# Binding the helices and loops of a Porphyromonas acetyltransferase

The site on this GNAT-family acetyltransferase from Porphyromonas posed a problem of mixed chemistry. Aromatic and aliphatic side chains lay among acidic and basic ones, so a binder had to cover nonpolar surface without stranding charges away from water.

Target sequence: MTDLFSSEQVRLRALEPEDLDFLYLWENDAELRESGNMLVPIGRNRLKEYIEKSSEGLMELGMMRLVICLSDDDKPVGAIDLYEYDAFHRRVAVGLFVIPEYRRLGIAVESLRKISHYVLDYLRLHQIIAYVLEDNKPSRMLFEAAGFEHTATLRQWMWHAGDYSDVLLYQLWKR

Starting 76-residue minibinder: GERRKPTDEEAREYKAALLAVVEFIARMGDRIGSLTPEEEEELDRLVADANAKKREAGITYAELIDYLRAHREALR

Here is the predicted structure of the unmutated complex.
């Protein structure tokens, strides 16, 4: 549907080759990654794969990246990733970030709600899930505000900042 | 708090580092998906340099995007 990816504040759009310059700069900036909620950063190989196969969708590639833009002037301010797509169990994981200057404006929550609607209502998957580092309180609040439920804690799940950290599993499912 | 503005030299050095990343990616074209290990190391170096200069100059992520958009407009 034409308004699946647009609202008053944000427009979600497909990744384009010209986005590589800011995406490489953003993904390799440790300060941005530490403050975002992408627990499984898309490595260089995955970013290259998105570009090589940009005409393929989530079902074909098993992943999808969208750029979060301001509706007013199409300024890119973040990204959303769908990954770990499982066709048999009808499930996908999500990660996203918004650059610091545009946090606290509801952009991340609105973007997450849009992608969740796309996944659950348009693609008709059963659920969308997220992995959140235990000490990442902004991300925990984000997923809770978007209607996700913390359903499990994965102990010592991720090596992070020189130590192993717990990861909270958040879920949002149809019905 | 109030962040400082970059000096003219800091802004110039950052813009040059940023352009080096842009030009590298443009030069690779379709090959960006299959860089050699040496090319990957060069891209990593260029990105690290740009990010370090951004940090040293206090340039925000929003300003980074503004520089990229201005550069693209100039090429049209």
């Amino acid at each position: 549907m034409t308004d699946l990816f647009s609202s008053e504040q944000v427009r979600l759009r497909a990744l384009e080759p010209e986005d590589l310059d800011f995406l490489y700069l953003w993904e390799n900036d440790a300060e941005l990654r530490e403050s975002g909620n992408m627990l499984v950063p898309i490595g260089r190989n995955r970013l290259k794969e998105y570009i090589e196969k940009s005409s393929e969708g989530l079902m074909e590639l098993g992943m999808m990246r969208l750029v979060i833009c301001l509706s007013d002037d199409d300024k890119p301010v973040g990204a959303i990733d769908l990954y770990e797509y499982d066709a048999f169990h009808r499930r996908v994981a999500v990660g996203l970030f918004v650059i610091p200057e545009y946090r606290r404006l509801g952009i991340a929550v609105e973007s997450l709600r849009k992608i969740s609607h796309y996944v659950l209502d348009y693609l008709r998957l059963h659920q969308i899930i997220a992995y959140v580092l235990e000490d990442n309180k902004p991300s925990r609040m984000l997923f809770e505000a978007a209607g996700f439920e913390h359903t499990a804690t994965l102990r010592q799940w991720m090596w992070h900042a020189g130590d192993y950290s717990d990861v909270l599993l958040y879920q949002l499912w149809k019905r | 708090g109030e962040r400082r503005k970059p000096t003219d030299e800091e802004a110039r050095e950052y813009k040059a580092a940023l352009l080096a990343v842009v030009e590298f990616i443009a030069r690779m074209g379709d090959r960006i998906g299959s860089l050699t290990p040496e090319e990957e190391e060069e891209l990593d170096r260029l990105v690290a340099d740009a990010n370090a200069k951004k940090r040293e100059a206090g340039i925000t992520y929003a300003e980074l995007i503004d520089y990229l958009r201005a550069h693209r407009e100039a090429l049209r």

In the starting design, three binder helices met the target around its F22, Y24, L25 and W26. Helix 2 also reached the target's R44, and helix 3 extended to the target loops bearing K75 and E101. All structures and effects were computed predictions, with no experimental confirmation. Each trial was built on and compared with the current lead, initially the starting design.

## The helical face and its flanks

In trial 1, I32R/L43A was predicted to be damaging. Binder I32 had rested on target L20, whereas arginine only grazed target K48 and E52. Alanine at 43 kept the leucine's contact with target R44 but no longer reached Y24. Lost nonpolar cover probably outweighed new backbone hydrogen bonds to target K48.

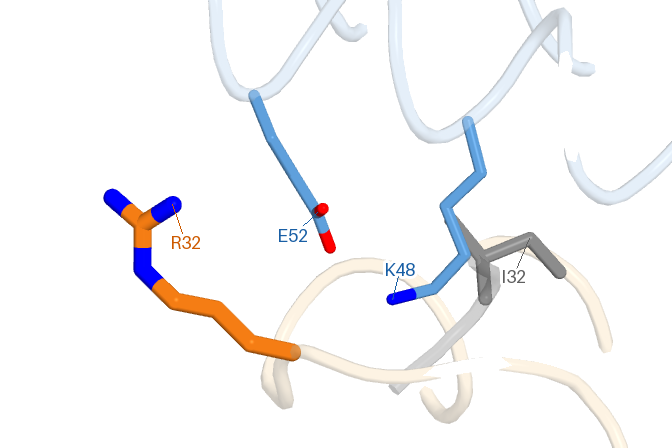
I32R near target K48 and E52, with the old binder laid onto the new pose, the old side chain gray, the new one orange and target residues blue. These views use one predicted model apiece and draw its polar contacts as dashes; the text follows the consensus of the predictions, so the two can differ.

Predicted affinity fell with L18M/I25M/Y61K in trial 2. Both methionines kept roughly their predecessors' contacts. Binder Y61 had hydrogen-bonded to target D29 and lain against L32, I99, P100 and E101. Lysine formed a salt bridge with target D29 and reached W26 but gave up P100 and E101, suggesting that a charge pair could not replace the ring's broad coverage.

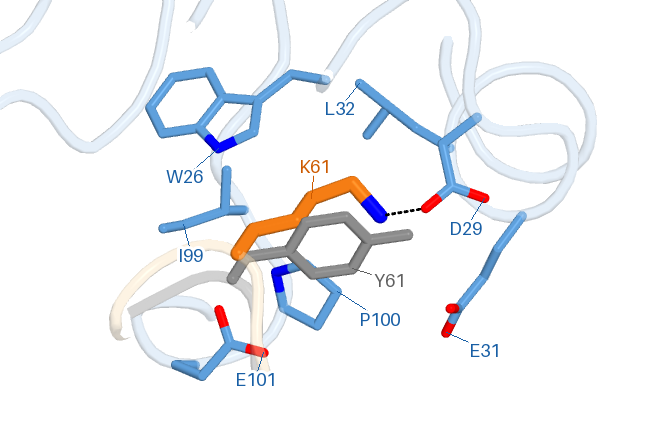
Y61K with target W26, D29, E31, L32, I99, P100 and E101.

Trial 3, L35F/A50Y, sent computed binding down. Binder position 35 lost its faint touch on target K48. The new tyrosine settled on target L25, but binder V47 came away from target L25 and N28, and binder I25 from target D21. The added bulk may have displaced existing packing.

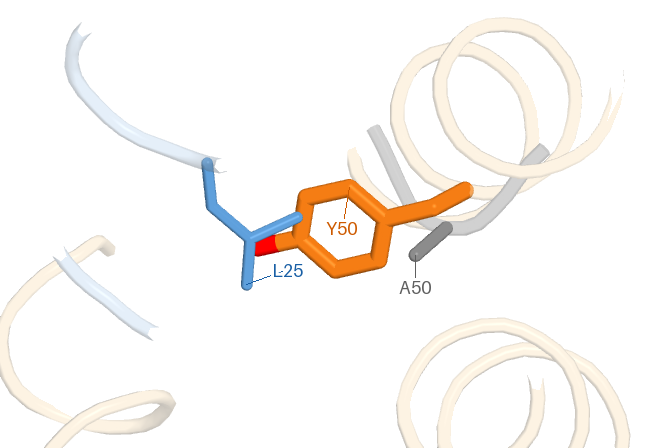
A50Y beside target L25.

V22I/D44E/I65F, in trial 4, was predicted to be tolerated, with no clear change, and was not kept. Binder position 22 still touched target D21, and glutamate preserved the salt bridge to target R44. Phenylalanine at 65 held target F22, W26 and P76 but not K75, which also lost its salt bridge to binder D66. That patch apparently had room for a larger hydrophobe.

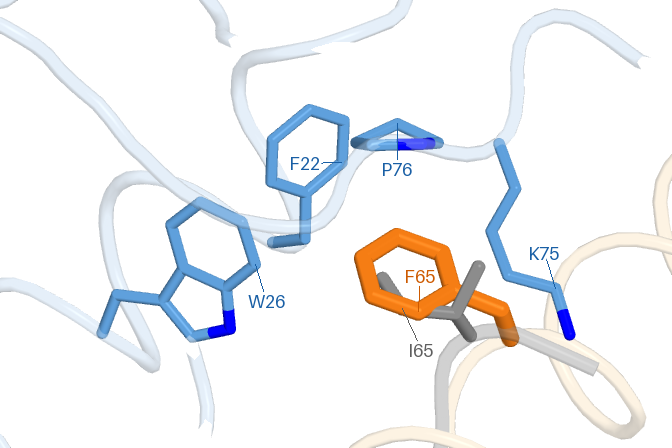
I65F with target F22, W26, K75 and P76.

## Helix 3 and the surrounding surface

Trial 5 introduced Y61S/A62M, which was predicted to diminish binding. Of the tyrosine's target partners, serine retained only I99. Methionine at 62 touched target E101 and Y102 but lacked the alanine's backbone hydrogen bond to E101. The missing ring and the lost hydrogen bonds were both plausible causes.

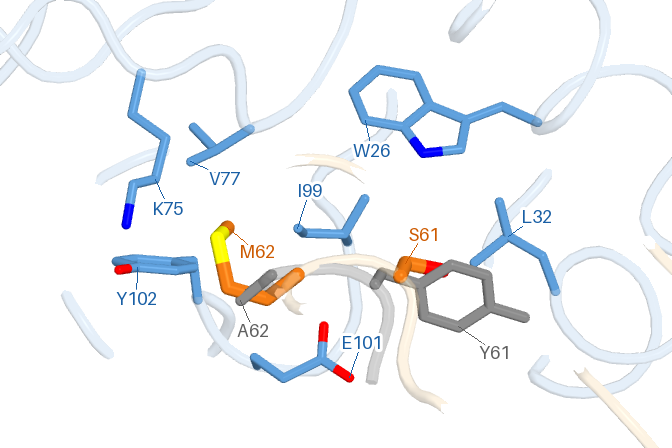
Y61S/A62M with target W26, L32, K75, V77, I99, E101 and Y102.

With L35Y/I65L in trial 6, predicted affinity fell sharply. Binder L35 had only brushed target K48, while I65 had sat against target F22, W26, K75 and P76. The variant could not be placed reliably on the target, so no new contacts were available to explain the drop.

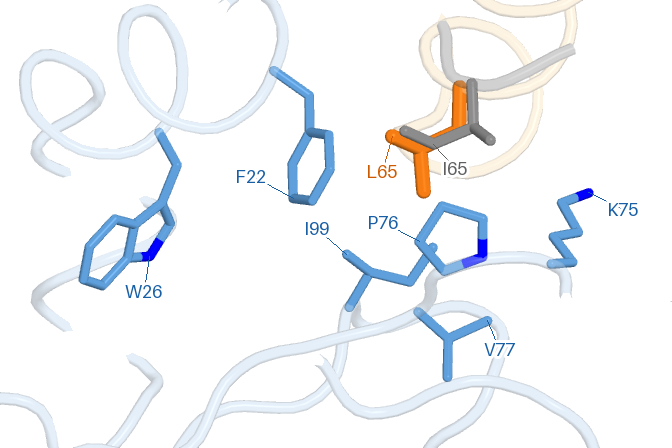
I65L with target F22, W26, K75, P76, V77 and I99.

Computed binding went down for K54R/L68F in trial 7. Arginine turned a marginal contact with target D29 into a salt bridge, and phenylalanine added target L25 to the leucine's partners, D21 and F22. However, binder L43 left target Y24, binder R72 lost its salt bridge to target D21, and binder D30 approached the like-charged target E52. These costs may have exceeded the local gains.

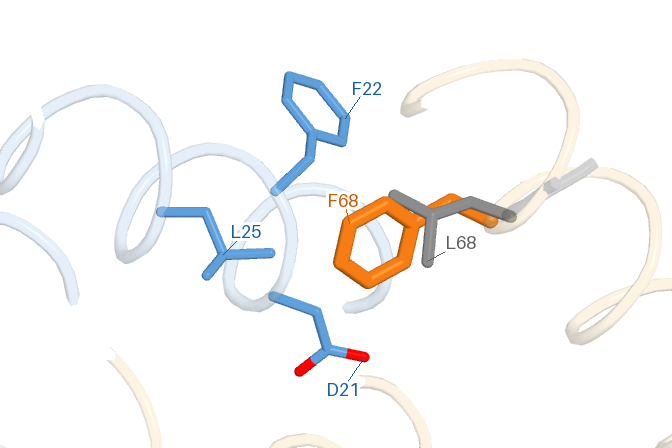
L68F with target D21, F22 and L25.

Trial 8, L35I/L43F/Y61F, was predicted to be severely damaging. No trustworthy bound arrangement emerged. Phenylalanine at 61 lacked the hydroxyl for bonding to target D29, and a ring at 43 might have crowded target Y24 and R44, but neither effect could be separated from the loop mutation.

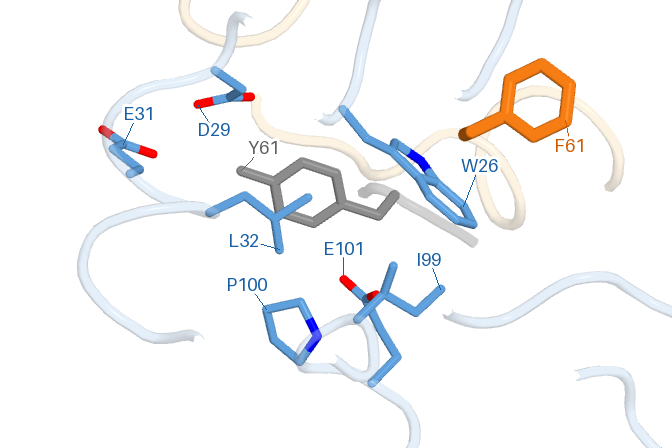
Y61F, laid onto the earlier design's pose, with target W26, D29, E31, L32, I99, P100 and E101.

In trial 9, V21S/L64I lowered predicted affinity. Serine lost the valine's light touch on target L25, and isoleucine only skimmed that residue where leucine had packed against it. Binder I25 also parted from target D21. Packing seemed to have loosened with nothing gained in return, and the starting design remained the current lead.

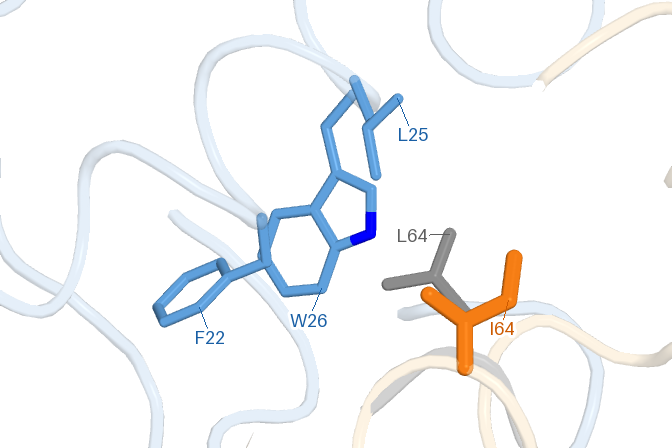
L64I with target F22, L25 and W26.

## The target loops around D29 and E101

Trial 10, N51L/A62S, was predicted to boost binding greatly. Binder N51 had hydrogen-bonded to the backbone of target L25 and N28; leucine instead lay against both and against D29. Serine at 62 kept the backbone hydrogen bond to target E101 and added hydrogen bonding to K75, while binder Y61 exchanged target P100 for W26. Better nonpolar packing, a small polar link between target loops, or both could have been responsible. Both mutations were carried forward.

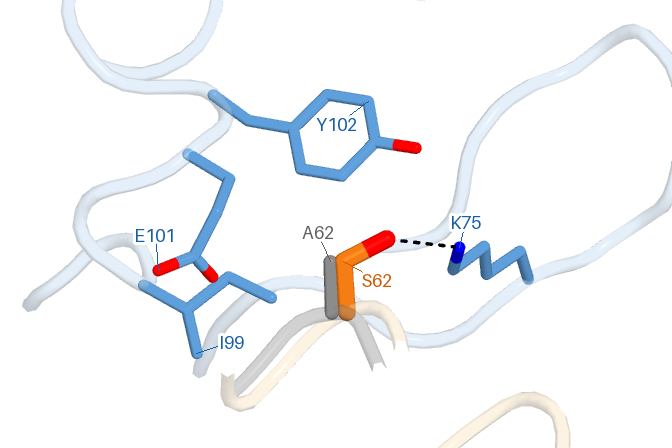
A62S with target K75, I99, E101 and Y102.

G33D/E40D/Y61R drove computed binding far below the current lead in trial 11. Arginine formed salt bridges with target D29 and E31 but lost the tyrosine's contact with W26 and backbone hydrogen bond to E101. Binder D40 preserved the salt bridge to target R44, while binder D33 leaned on target K48, close to the acidic E52. Repulsion there may have compounded the loss of the ring.

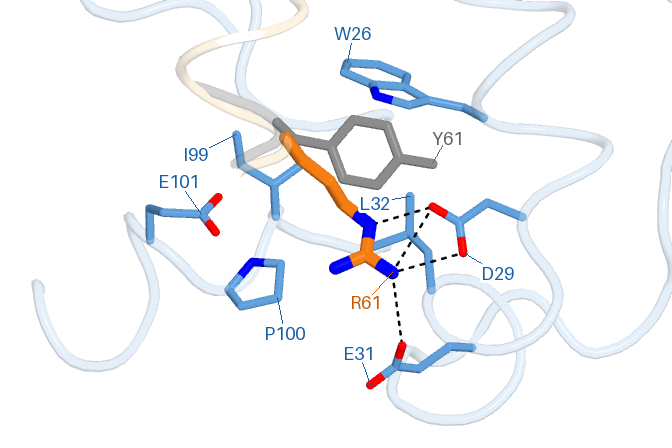
Y61R with target W26, D29, E31, L32, I99, P100 and E101.

In trial 12, V22I/I25Q/S62Y was predicted to be highly damaging. The modelled complex was too uncertain to yield contacts. V22I had appeared in a tolerated combination, which cast suspicion on the others. Glutamine put a polar group where isoleucine had covered target L20, D21 and Y24, and tyrosine may have been too large for the serine's place by target K75 and E101.

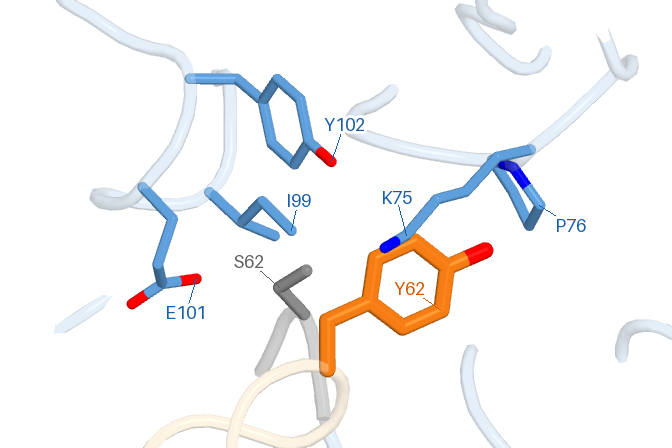
S62Y, laid onto the earlier design's pose, with target K75, P76, I99, E101 and Y102.

## The aromatic patch and its charged rim

Predicted affinity fell steeply with I25F/I65V in trial 13. Phenylalanine at 25 kept the isoleucine's target partners, L20, D21 and Y24. The shorter valine at 65 still touched target K75 and P76 but no longer reached F22 or W26, and binder R69 lost its salt bridge to target D73. Uncovering those aromatic rings seemed the likeliest cause.

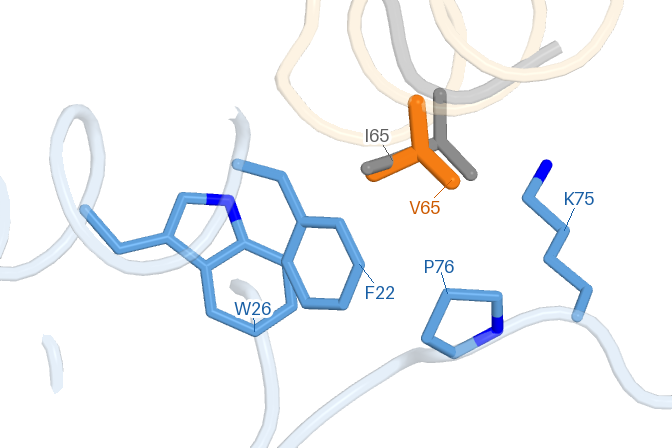
I65V with target F22, W26, K75 and P76.

Trial 14, I25F/E40D/L64Q, was predicted to be advantageous, and it became the current lead. Binder F25 again covered target L20, D21 and Y24, and binder D40 stayed paired with target R44. Glutamine traded the leucine's packing on target L25 for a hydrogen bond to W26, whose ring NH can donate to an amide. Binder V21 closed onto target L25, while target R44 gained binder I32 and lost its salt bridge to binder D44. No single mutation could be credited, but the result pointed further to I65V as the liability in trial 13.

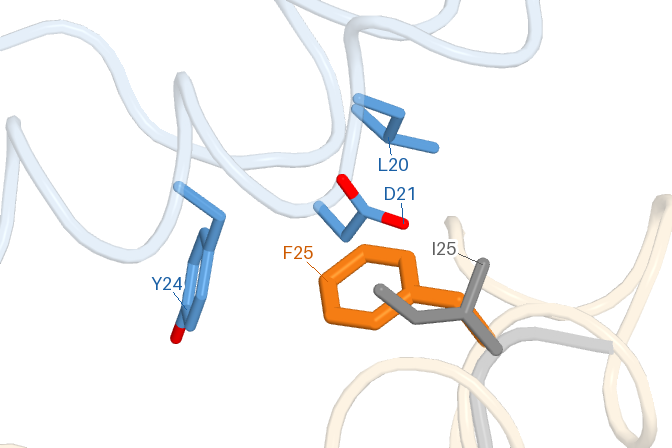
I25F with target L20, D21 and Y24.

For D44N/L51Q/R72T in trial 15, computed binding went down sharply. Binder position 44 lost a marginal contact with target Y24. Glutamine at 51 swapped packing on target D29 for a hydrogen bond to the N28 backbone, resembling the original asparagine. Threonine could not keep the arginine's salt bridge to target E18, and binder R69 lost its own to target D73. Reduced packing and broken charge pairs may both have contributed.

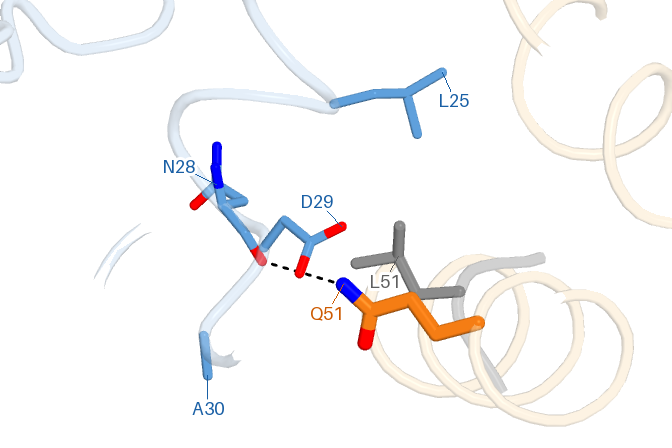
L51Q with target L25, N28, D29 and A30.

L35N/D40M/R69G left predicted affinity about level in trial 16 and was not adopted. Asparagine withdrew from target R44, methionine replaced the salt bridge to that residue with packing, and glycine gave up the arginine's contacts with target D73 and K75. Those rim interactions may have been worth little, or new packing by binder L51 and L68 on target L25 may have compensated.

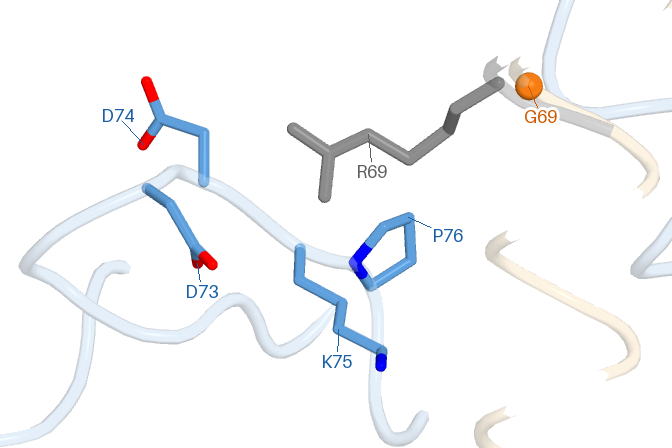
R69G with target D73, D74, K75 and P76.

## The whole interface

The best design was that of trial 14, carrying I25F/E40D/N51L/A62S/L64Q. Its interface was modelled with confidence, and its predicted binding was far better than that of the starting design.

Final sequence: GERRKPTDEEAREYKAALLAVVEFFARMGDRIGSLTPEEDEELDRLVADALAKKREAGITYSEQIDYLRAHREALR

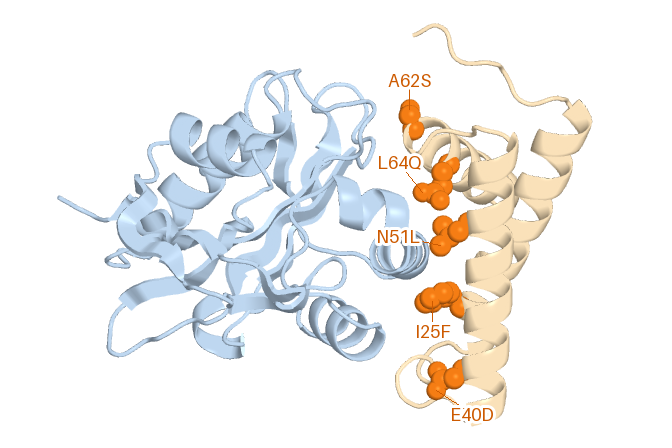
The final complex, with the target pale blue, the binder pale orange and side chains that differ from the start as orange spheres.

Because mutations always came in groups, the preferences at single positions remained inferences. The predictions favored tyrosine at binder position 61, spanning target W26, L32 and the I99 to E101 loop while hydrogen-bonding to D29. They also favored isoleucine or phenylalanine at binder position 65, reaching target F22 and W26, and at position 25, covering target L20 and Y24. The preferred supporting residues on the binder were a nonpolar leucine at 51, a small hydrogen-bonding serine at 62 and a glutamine at 64 bonded to target W26. The rim salt bridges from binder positions 40 and 69 appeared replaceable.

The predictions disfavored combinations that replaced binder Y61, put valine or leucine at 65, placed bulk at 62, or set glutamine at 25 or 51. Overall, they favored keeping the target's nonpolar center covered and adding polar contacts only where that cover survived.